Q: The target is rodent tumor necrosis factor alpha-induced protein 8-like protein 1: MDTFSTKSLALQAQKKVLSKMASKATVAVLLDDTSSQVLDELYRATKEFTRSRKEAQKVVKNLVKVVVKLGVLLRAGQLGSRELELLGRFRQRARGLALTALSFHQVAFTFDRRVLVAGLQECRDLLHQAAGPHLTAKSHGRINHVFSHVANCDFLAALYGPAEPYRSHLRGICEGLGRLLDEDSI

The starting design is a 69-residue minibinder: SITPEVAENALSAYRIILEQPEGRAAIKKFLRKVDNDKLKVMKAVAEEDAENPANRQIIEVIDEVLAER

Backbone model:
Amino acid sequence: MDTFSTKSLALQAQKKVLSKMASKATVAVLLDDTSSQVLDELYRATKEFTRSRKEAQKVVKNLVKVVVKLGVLLRAGQLGSRELELLGRFRQRARGLALTALSFHQVAFTFDRRVLVAGLQECRDLLHQAAGPHLTAKSHGRINHVFSHVANCDFLAALYGPAEPYRSHLRGICEGLGRLLDEDSI
Amino acid sequence: SITPEVAENALSAYRIILEQPEGRAAIKKFLRKVDNDKLKVMKAVAEEDAENPANRQIIEVIDEVLAER
């Protein structure tokens, strides 16, 4: 049926970025299995929401391409101190957002999509700043495309709503986020 | 039993989870999944500001989850 795989997509994107670099840095798989599983659940939730396999693939593909590009540059030592600082701020805010998202799942009465929207917009802005000198206008467009979806109030309300398959997908996302937080991977 | 305004939108997402590192043990594992009349309406809406510092660490993690019940 649907054979979409974030892991496969990430490996392909990683090969492409590495083939363009003068440095021959050896790079391990940038997107670990847990992150890939979270993004697979995001794909499925997005497919449900948009009713479009193509649109869901585009969202996750754009996110993966940005993450892989920055990850490769980071591991190859090609980011300057300003970009490293901005990525550090992004990570810090993304952790706070992940904890918030998890809290809304575990304590449902606290859910407030406005908080998620604001946090996602802040992460979007930091990602633009951190990526600025190293990413083309196309990559900034990918960031905007991803965040226009994930920071959508209607999507978040559906995702946290009572209906399957959203409940199942949210559970998968949150189980993965919990693990990533425990591993200090984000 | 919750409101005032759903305990100020769950104390503004536990003052954005106490801006981490480990957000006072992730808001003491999300206020040990709450109740006691929604932790006494999130401790009287974090004692109506209590001179903030994150509503005095969300009133000391709602009196350490109501003294571990």

How does it sit?

A: Structures and binding outcomes here are all computed, and none has been measured. Residues numbered above 69 belong to the target. The binder's Ile2, Val6, Val34, Lys38 and Met42 gather around the target's loop residue Phe109. Its first two helices lie along a target helix, with Ile17 against Leu99 and Thr100, and Glu22 forming a salt bridge with Arg95.

Q: Binder Ile2 and Met42 touch target Phe109, while Tyr14 grazes Ser103, Val107 and Thr110. True or false: Ile2Val/Tyr14Arg/Met42Asp strengthens predicted binding.

A: False; predicted binding gets far weaker, with no reliable placement on the target. Stripping nonpolar cover from Phe109 may hurt, but the edits cannot be separated.

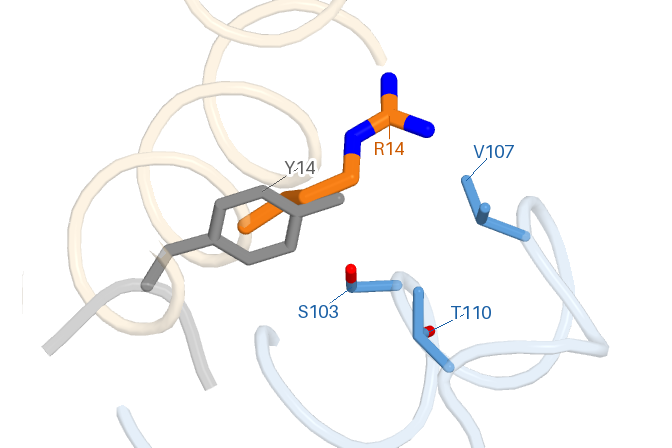
Tyr14Arg near Ser103, Val107 and Thr110, with the old side chain gray, the new one orange and target residues blue. Here and below, any dashes link polar atoms that lie close in one sampled model; the text counts only contacts that most of the models share.

Q: Binder Gln20 hydrogen-bonds to Gln92's backbone and touches Arg95 and Gly96. Phe30, in helix 2, meets Leu102, Ser103 and Gln106. Is Gln20Glu/Phe30Ile a predicted gain, loss or neutral?

A: A gain, making it the current lead. The binder shifts, losing Asn9's hydrogen bond to Asp112. Glu20 touches Leu99 and bridges to Arg95, despite the like-charged Asp182 nearby, while Ile30 settles against Thr100, Phe104 and Thr110. The charge pairing, the compact hydrophobic fit or both could be responsible.

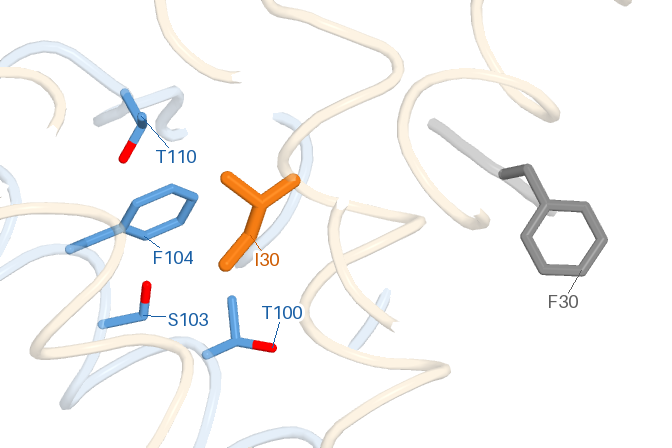
Phe30Ile with target Thr100, Ser103, Phe104 and Thr110, the old binder overlaid on the new pose.

Q: Binder Glu22 pairs with Arg95, and Ile30 occupies that Phe104 patch. Does Glu22Tyr/Ile30Gln improve predicted binding over the current lead?

A: No, it declines sharply, and no dependable complex emerges. Losing the acid or putting an amide against Phe104 could each be costly.

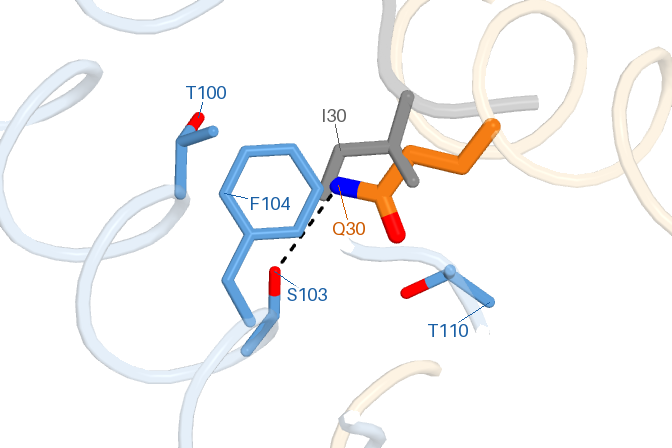
Ile30Gln with target Thr100, Ser103, Phe104 and Thr110.

Q: Binder Ile2 touches Phe109, Glu20 pairs with Arg95, and Ile30 meets Phe104. How does Ile2Val/Glu20Asp/Ile30Thr affect predicted binding?

A: Very unfavourably, leaving the placement uncertain. All three side chains shrink, and threonine adds polarity at a hydrophobic contact, but none can be singled out.

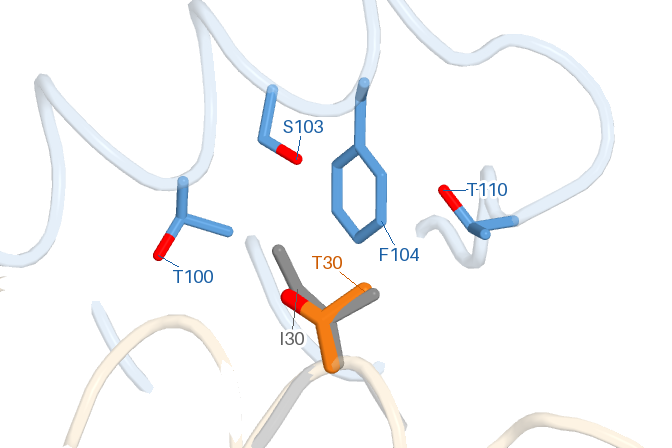
Ile30Thr overlaid on the earlier pose, with target Thr100, Ser103, Phe104 and Thr110.

Q: Binder Lys33 lies against Asp112 and Val115, near the positive Arg114. True or false: Lys33Leu strengthens predicted binding.

A: False; predicted binding gets far weaker, without a credible docking. Leucine removes a like charge, but probably suits this charged edge poorly because it offers no polar group.

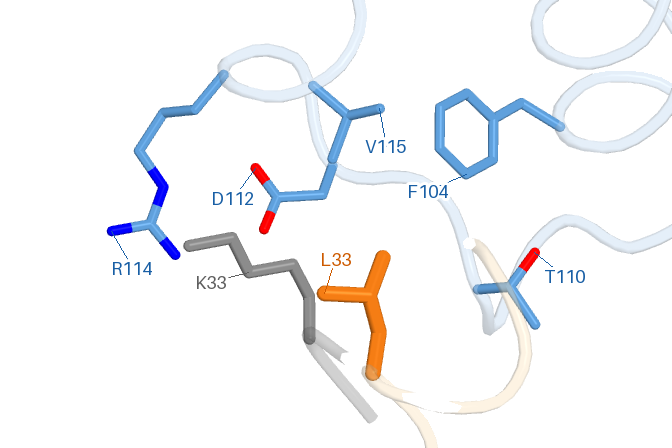
Lys33Leu with target Phe104, Thr110, Asp112, Arg114 and Val115.

Q: Take the same Lys33, beside Asp112 and Val115. Is Lys33Arg a predicted gain, loss or neutral?

A: A gain, and it joins the current lead. Arg33 keeps those contacts, touches Arg114 and forms a salt bridge with Asp112. Its longer reach and broad charged tip likely outweigh repulsion from Arg114.

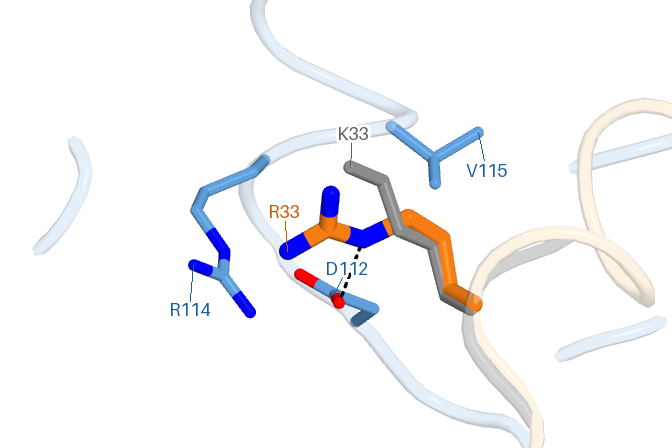
Lys33Arg with target Asp112, Arg114 and Val115.

Q: Binder Ala26 skims Gly96, Leu99 and Thr100, and Arg33 bridges to Asp112. Does Ala26Asp/Arg33Lys improve predicted binding?

A: No, it falls steeply, with no trustworthy arrangement. This variant is simply the previous lead plus Asp26, which implicates the aspartate. A charge so close to Leu99 is probably hard to accommodate.

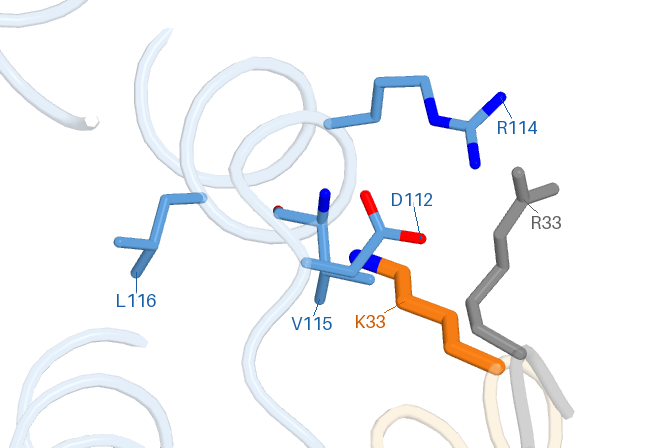
Arg33Lys overlaid on the earlier pose, with target Asp112, Arg114, Val115 and Leu116.

Q: Binder Val6 touches Phe109, Ile17 meets Leu99 and Ser103, and Glu20 pairs with Arg95. What is the predicted effect of Val6Met/Ile17Leu/Glu20Asp?

A: Favourable, and all three are carried forward. Met6 stays on Phe109, which Met42 now also touches, while Leu17 only brushes the target. Asp20 keeps the Arg95 salt bridge and is no longer close to Asp182, though Glu22 loses its own bridge. Better cover for Phe109 or reduced repulsion may explain the gain.

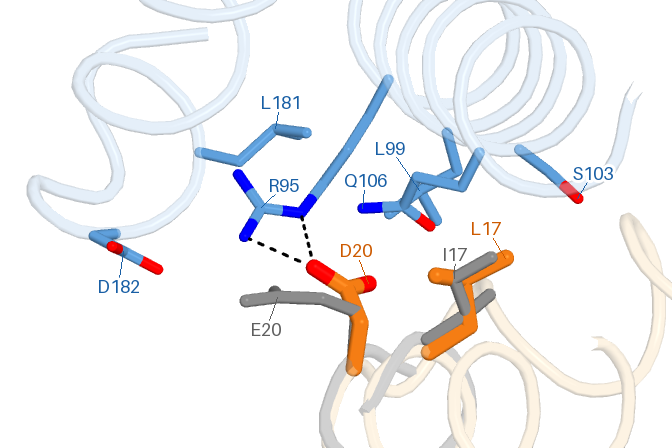
Glu20Asp and Ile17Leu with target Arg95, Leu99, Ser103, Gln106, Leu181 and Asp182.

Q: Binder Arg33 bridges to Asp112 and touches Val115. True or false: Arg33Ile strengthens predicted binding.

A: False; predicted binding gets far weaker. Isoleucine still touches both residues but cannot form the salt bridge. As with leucine, nonpolar contact alone seems insufficient here.

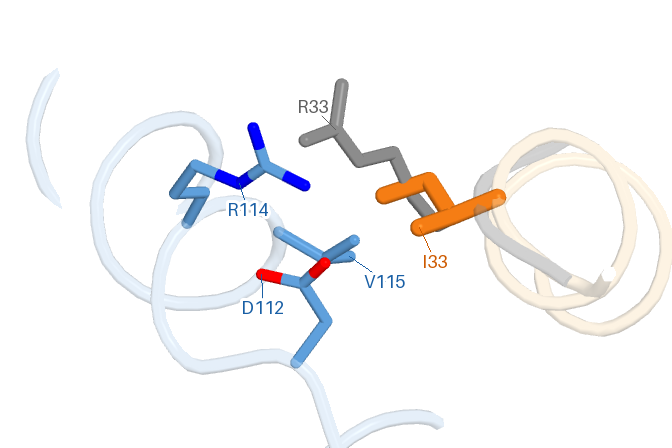
Arg33Ile with target Asp112, Arg114 and Val115.

Q: Binder Glu22 hydrogen-bonds to Gln92 and touches Arg95, while Arg33 pairs with Asp112. Is Glu22Gln/Arg33Gln a predicted gain, loss or neutral?

A: Neutral, so the current lead stays. Gln22 hydrogen-bonds to Gln92's backbone. Gln33 touches Asp112 and hydrogen-bonds to Arg114, perhaps offsetting the lost salt bridge. Neither position appears to demand a charge.

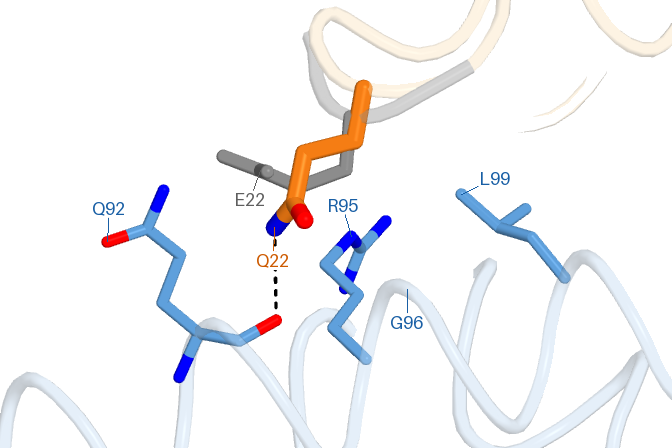
Glu22Gln with target Gln92, Arg95, Gly96 and Leu99.

Q: In the binder's first helix, Ala13 rests against Gln106, and Leu17 brushes Leu99, Ser103 and Gln106. Does Ala13Gly/Leu17Asp improve predicted binding?

A: No, it drops heavily, and the binder finds no convincing position. Glycine may loosen the helix, and aspartate may bring an unpaired charge near Leu99.

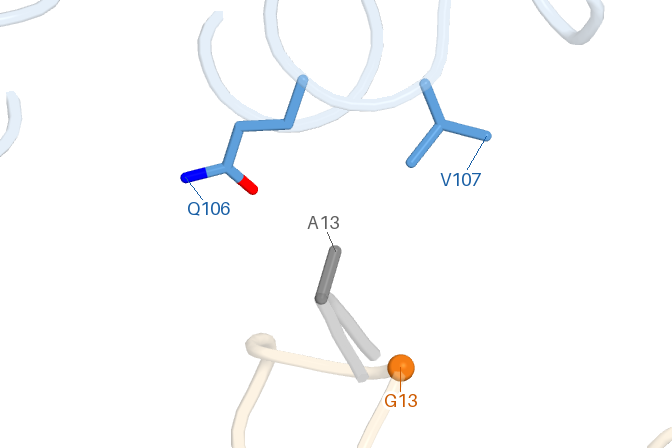
Ala13Gly overlaid on the earlier pose, with target Gln106 and Val107.

Q: Binder Gly23 lies just within reach of Leu99, and Arg33 pairs with Asp112. How does Gly23Glu/Arg33Asn affect predicted binding?

A: Very unfavourably, with no well-defined complex. Glutamate may crowd the space by Leu99, or asparagine may be too short for the bonds that arginine and glutamine make.

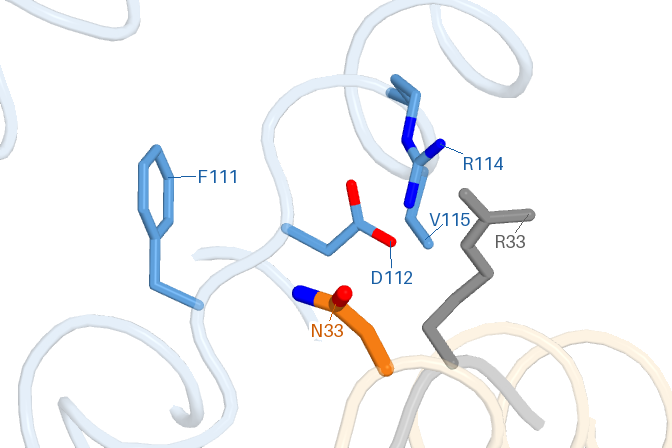
Arg33Asn with target Phe111, Asp112, Arg114 and Val115.

Q: Binder Leu17 has only glancing contact with Leu99, Ser103 and Gln106. True or false: Leu17Ile strengthens predicted binding.

A: False; predicted binding is essentially unchanged, and Leu17 stays. Isoleucine sits more fully against Leu99 and Ser103 without benefit. The earlier three-edit gain therefore probably owes more to Met6 or Asp20.

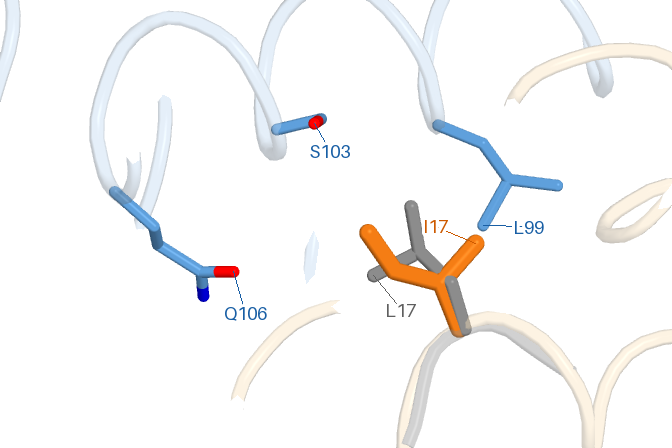
Leu17Ile with target Leu99, Ser103 and Gln106.

Q: Binder Ile30 nestles against Thr100, Phe104 and Thr110. Is Ile30Phe a predicted gain, loss or neutral?

A: A large loss, leaving no reliable placement. The starting design accommodates phenylalanine, but against different target residues. In the shifted arrangement, the ring is probably too bulky.

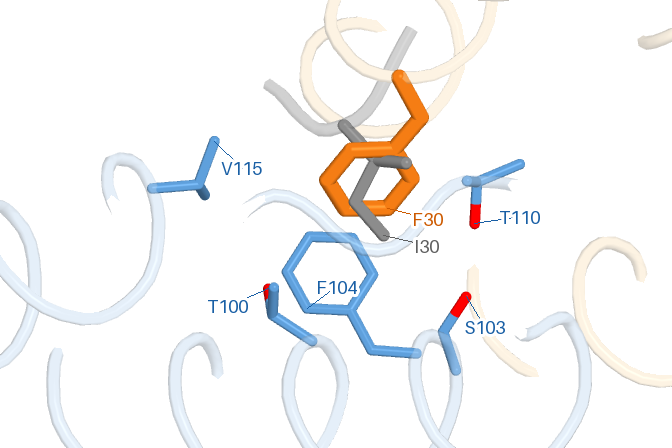
Ile30Phe with target Thr100, Ser103, Phe104, Thr110 and Val115.

Q: Binder Asp20 pairs with Arg95, Ile30 meets Phe104, and Arg33 pairs with Asp112. Does Asp20Gln/Ile30Phe/Arg33Lys improve predicted binding?

A: No, it declines sharply, and the docking is uncertain. Phe30 alone produces such a drop, so this says little about the other two edits.

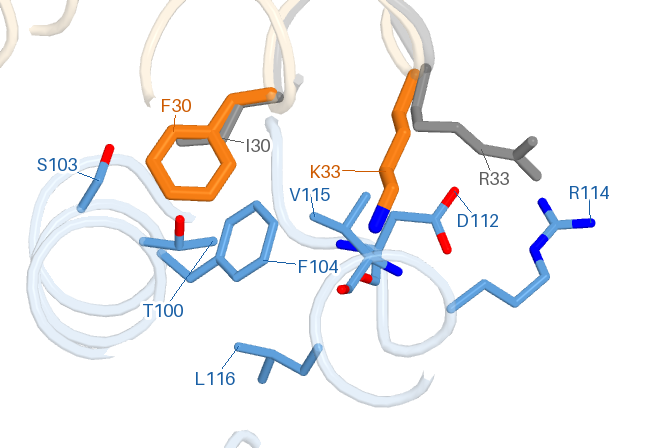
Ile30Phe and Arg33Lys overlaid on the earlier pose, with target residues including Thr100, Phe104, Asp112 and Arg114.

Q: Binder Ile2 touches Phe109, Asp20 bridges to Arg95, and Ile30 sits between Thr100, Phe104 and Thr110. What is the predicted effect of Ile2Val/Asp20Val/Ile30Leu?

A: Strongly unfavourable, with no credible complex. Val20 cannot form a salt bridge, Val2 has less reach, and leucine branches differently from isoleucine. Any of these could matter.

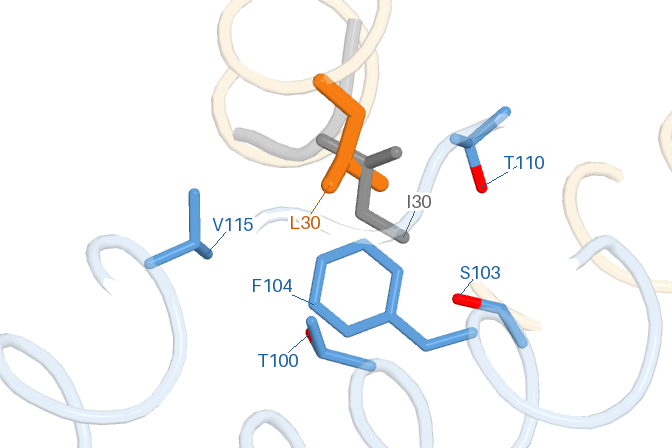
Ile30Leu with target Thr100, Ser103, Phe104, Thr110 and Val115.

Q: Binder Ala26 lightly touches Gly96, Leu99 and Thr100. True or false: Ala26Leu strengthens predicted binding.

A: False; predicted binding is about the same, and Ala26 stays. Leucine leans on Leu99 and Lys29 reaches Val115, but Ala13 leaves Gln106 and Asp20 loses its packing against Arg95 and Leu99. The extra bulk seems to trade one contact for another.

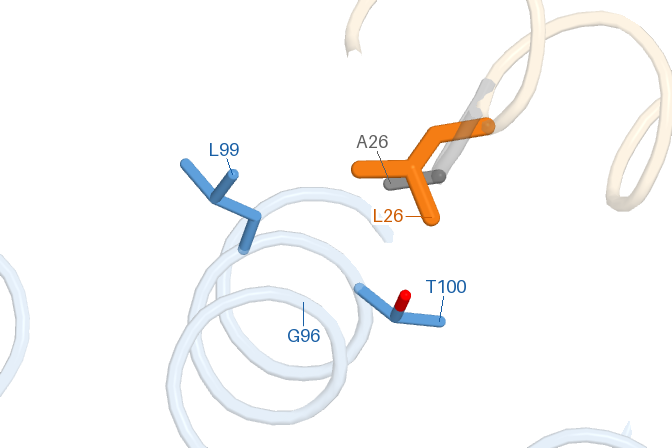
Ala26Leu with target Gly96, Leu99 and Thr100.

Q: Binder Ala10 touches Val107 and Phe109, Glu22 hydrogen-bonds to Gln92, and Val34 meets Thr110. Is Ala10Asp/Glu22Tyr/Val34Gln a predicted gain, loss or neutral?

A: A large loss, without a dependable placement. Aspartate against two hydrophobic residues is a plausible cause, though the other edits may contribute.

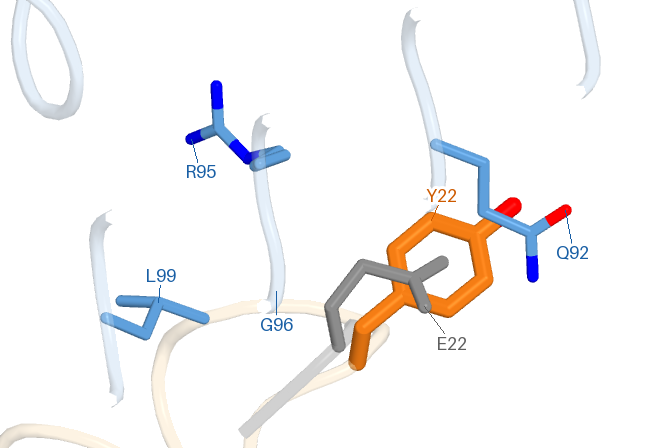
Glu22Tyr overlaid on the earlier pose, with target Gln92, Arg95, Gly96 and Leu99.

Q: Which design is best overall?

A: The one carrying Val6Met/Ile17Leu/Gln20Asp/Phe30Ile/Lys33Arg, which has a confidently modelled interface and far better predicted binding than the start: SITPEMAENALSAYRILLEDPEGRAAIKKILRRVDNDKLKVMKAVAEEDAENPANRQIIEVIDEVLAER

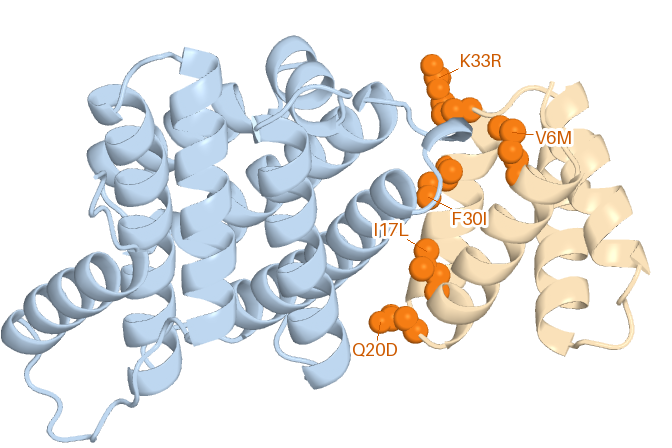
The whole final complex, with the target pale blue, the binder pale orange and side chains that differ from the start as orange spheres.

Q: What does this target want from a binder?

A: The predictions favor a hydrophobic centre with polar contacts on either side. Binder Ile30 fits against Thr100, Phe104 and Thr110, while Ile2, Met6, Ala10, Lys38 and Met42 surround Phe109. On one side, an acid at position 20 pairs with Arg95, and glutamate or glutamine at 22 bonds to Gln92. On the other, position 33 needs a long polar side chain near Asp112 and Arg114, with arginine preferred over lysine and glutamine apparently comparable. Position 17 accepts leucine or isoleucine, and 26 alanine or leucine.

The predictions most clearly disfavor leucine or isoleucine at 33, phenylalanine at 30 in this arrangement, and aspartate at 26. Polar residues at 30 and acids at 10, 17, 23 or 42 also look risky, although they appear only alongside other edits.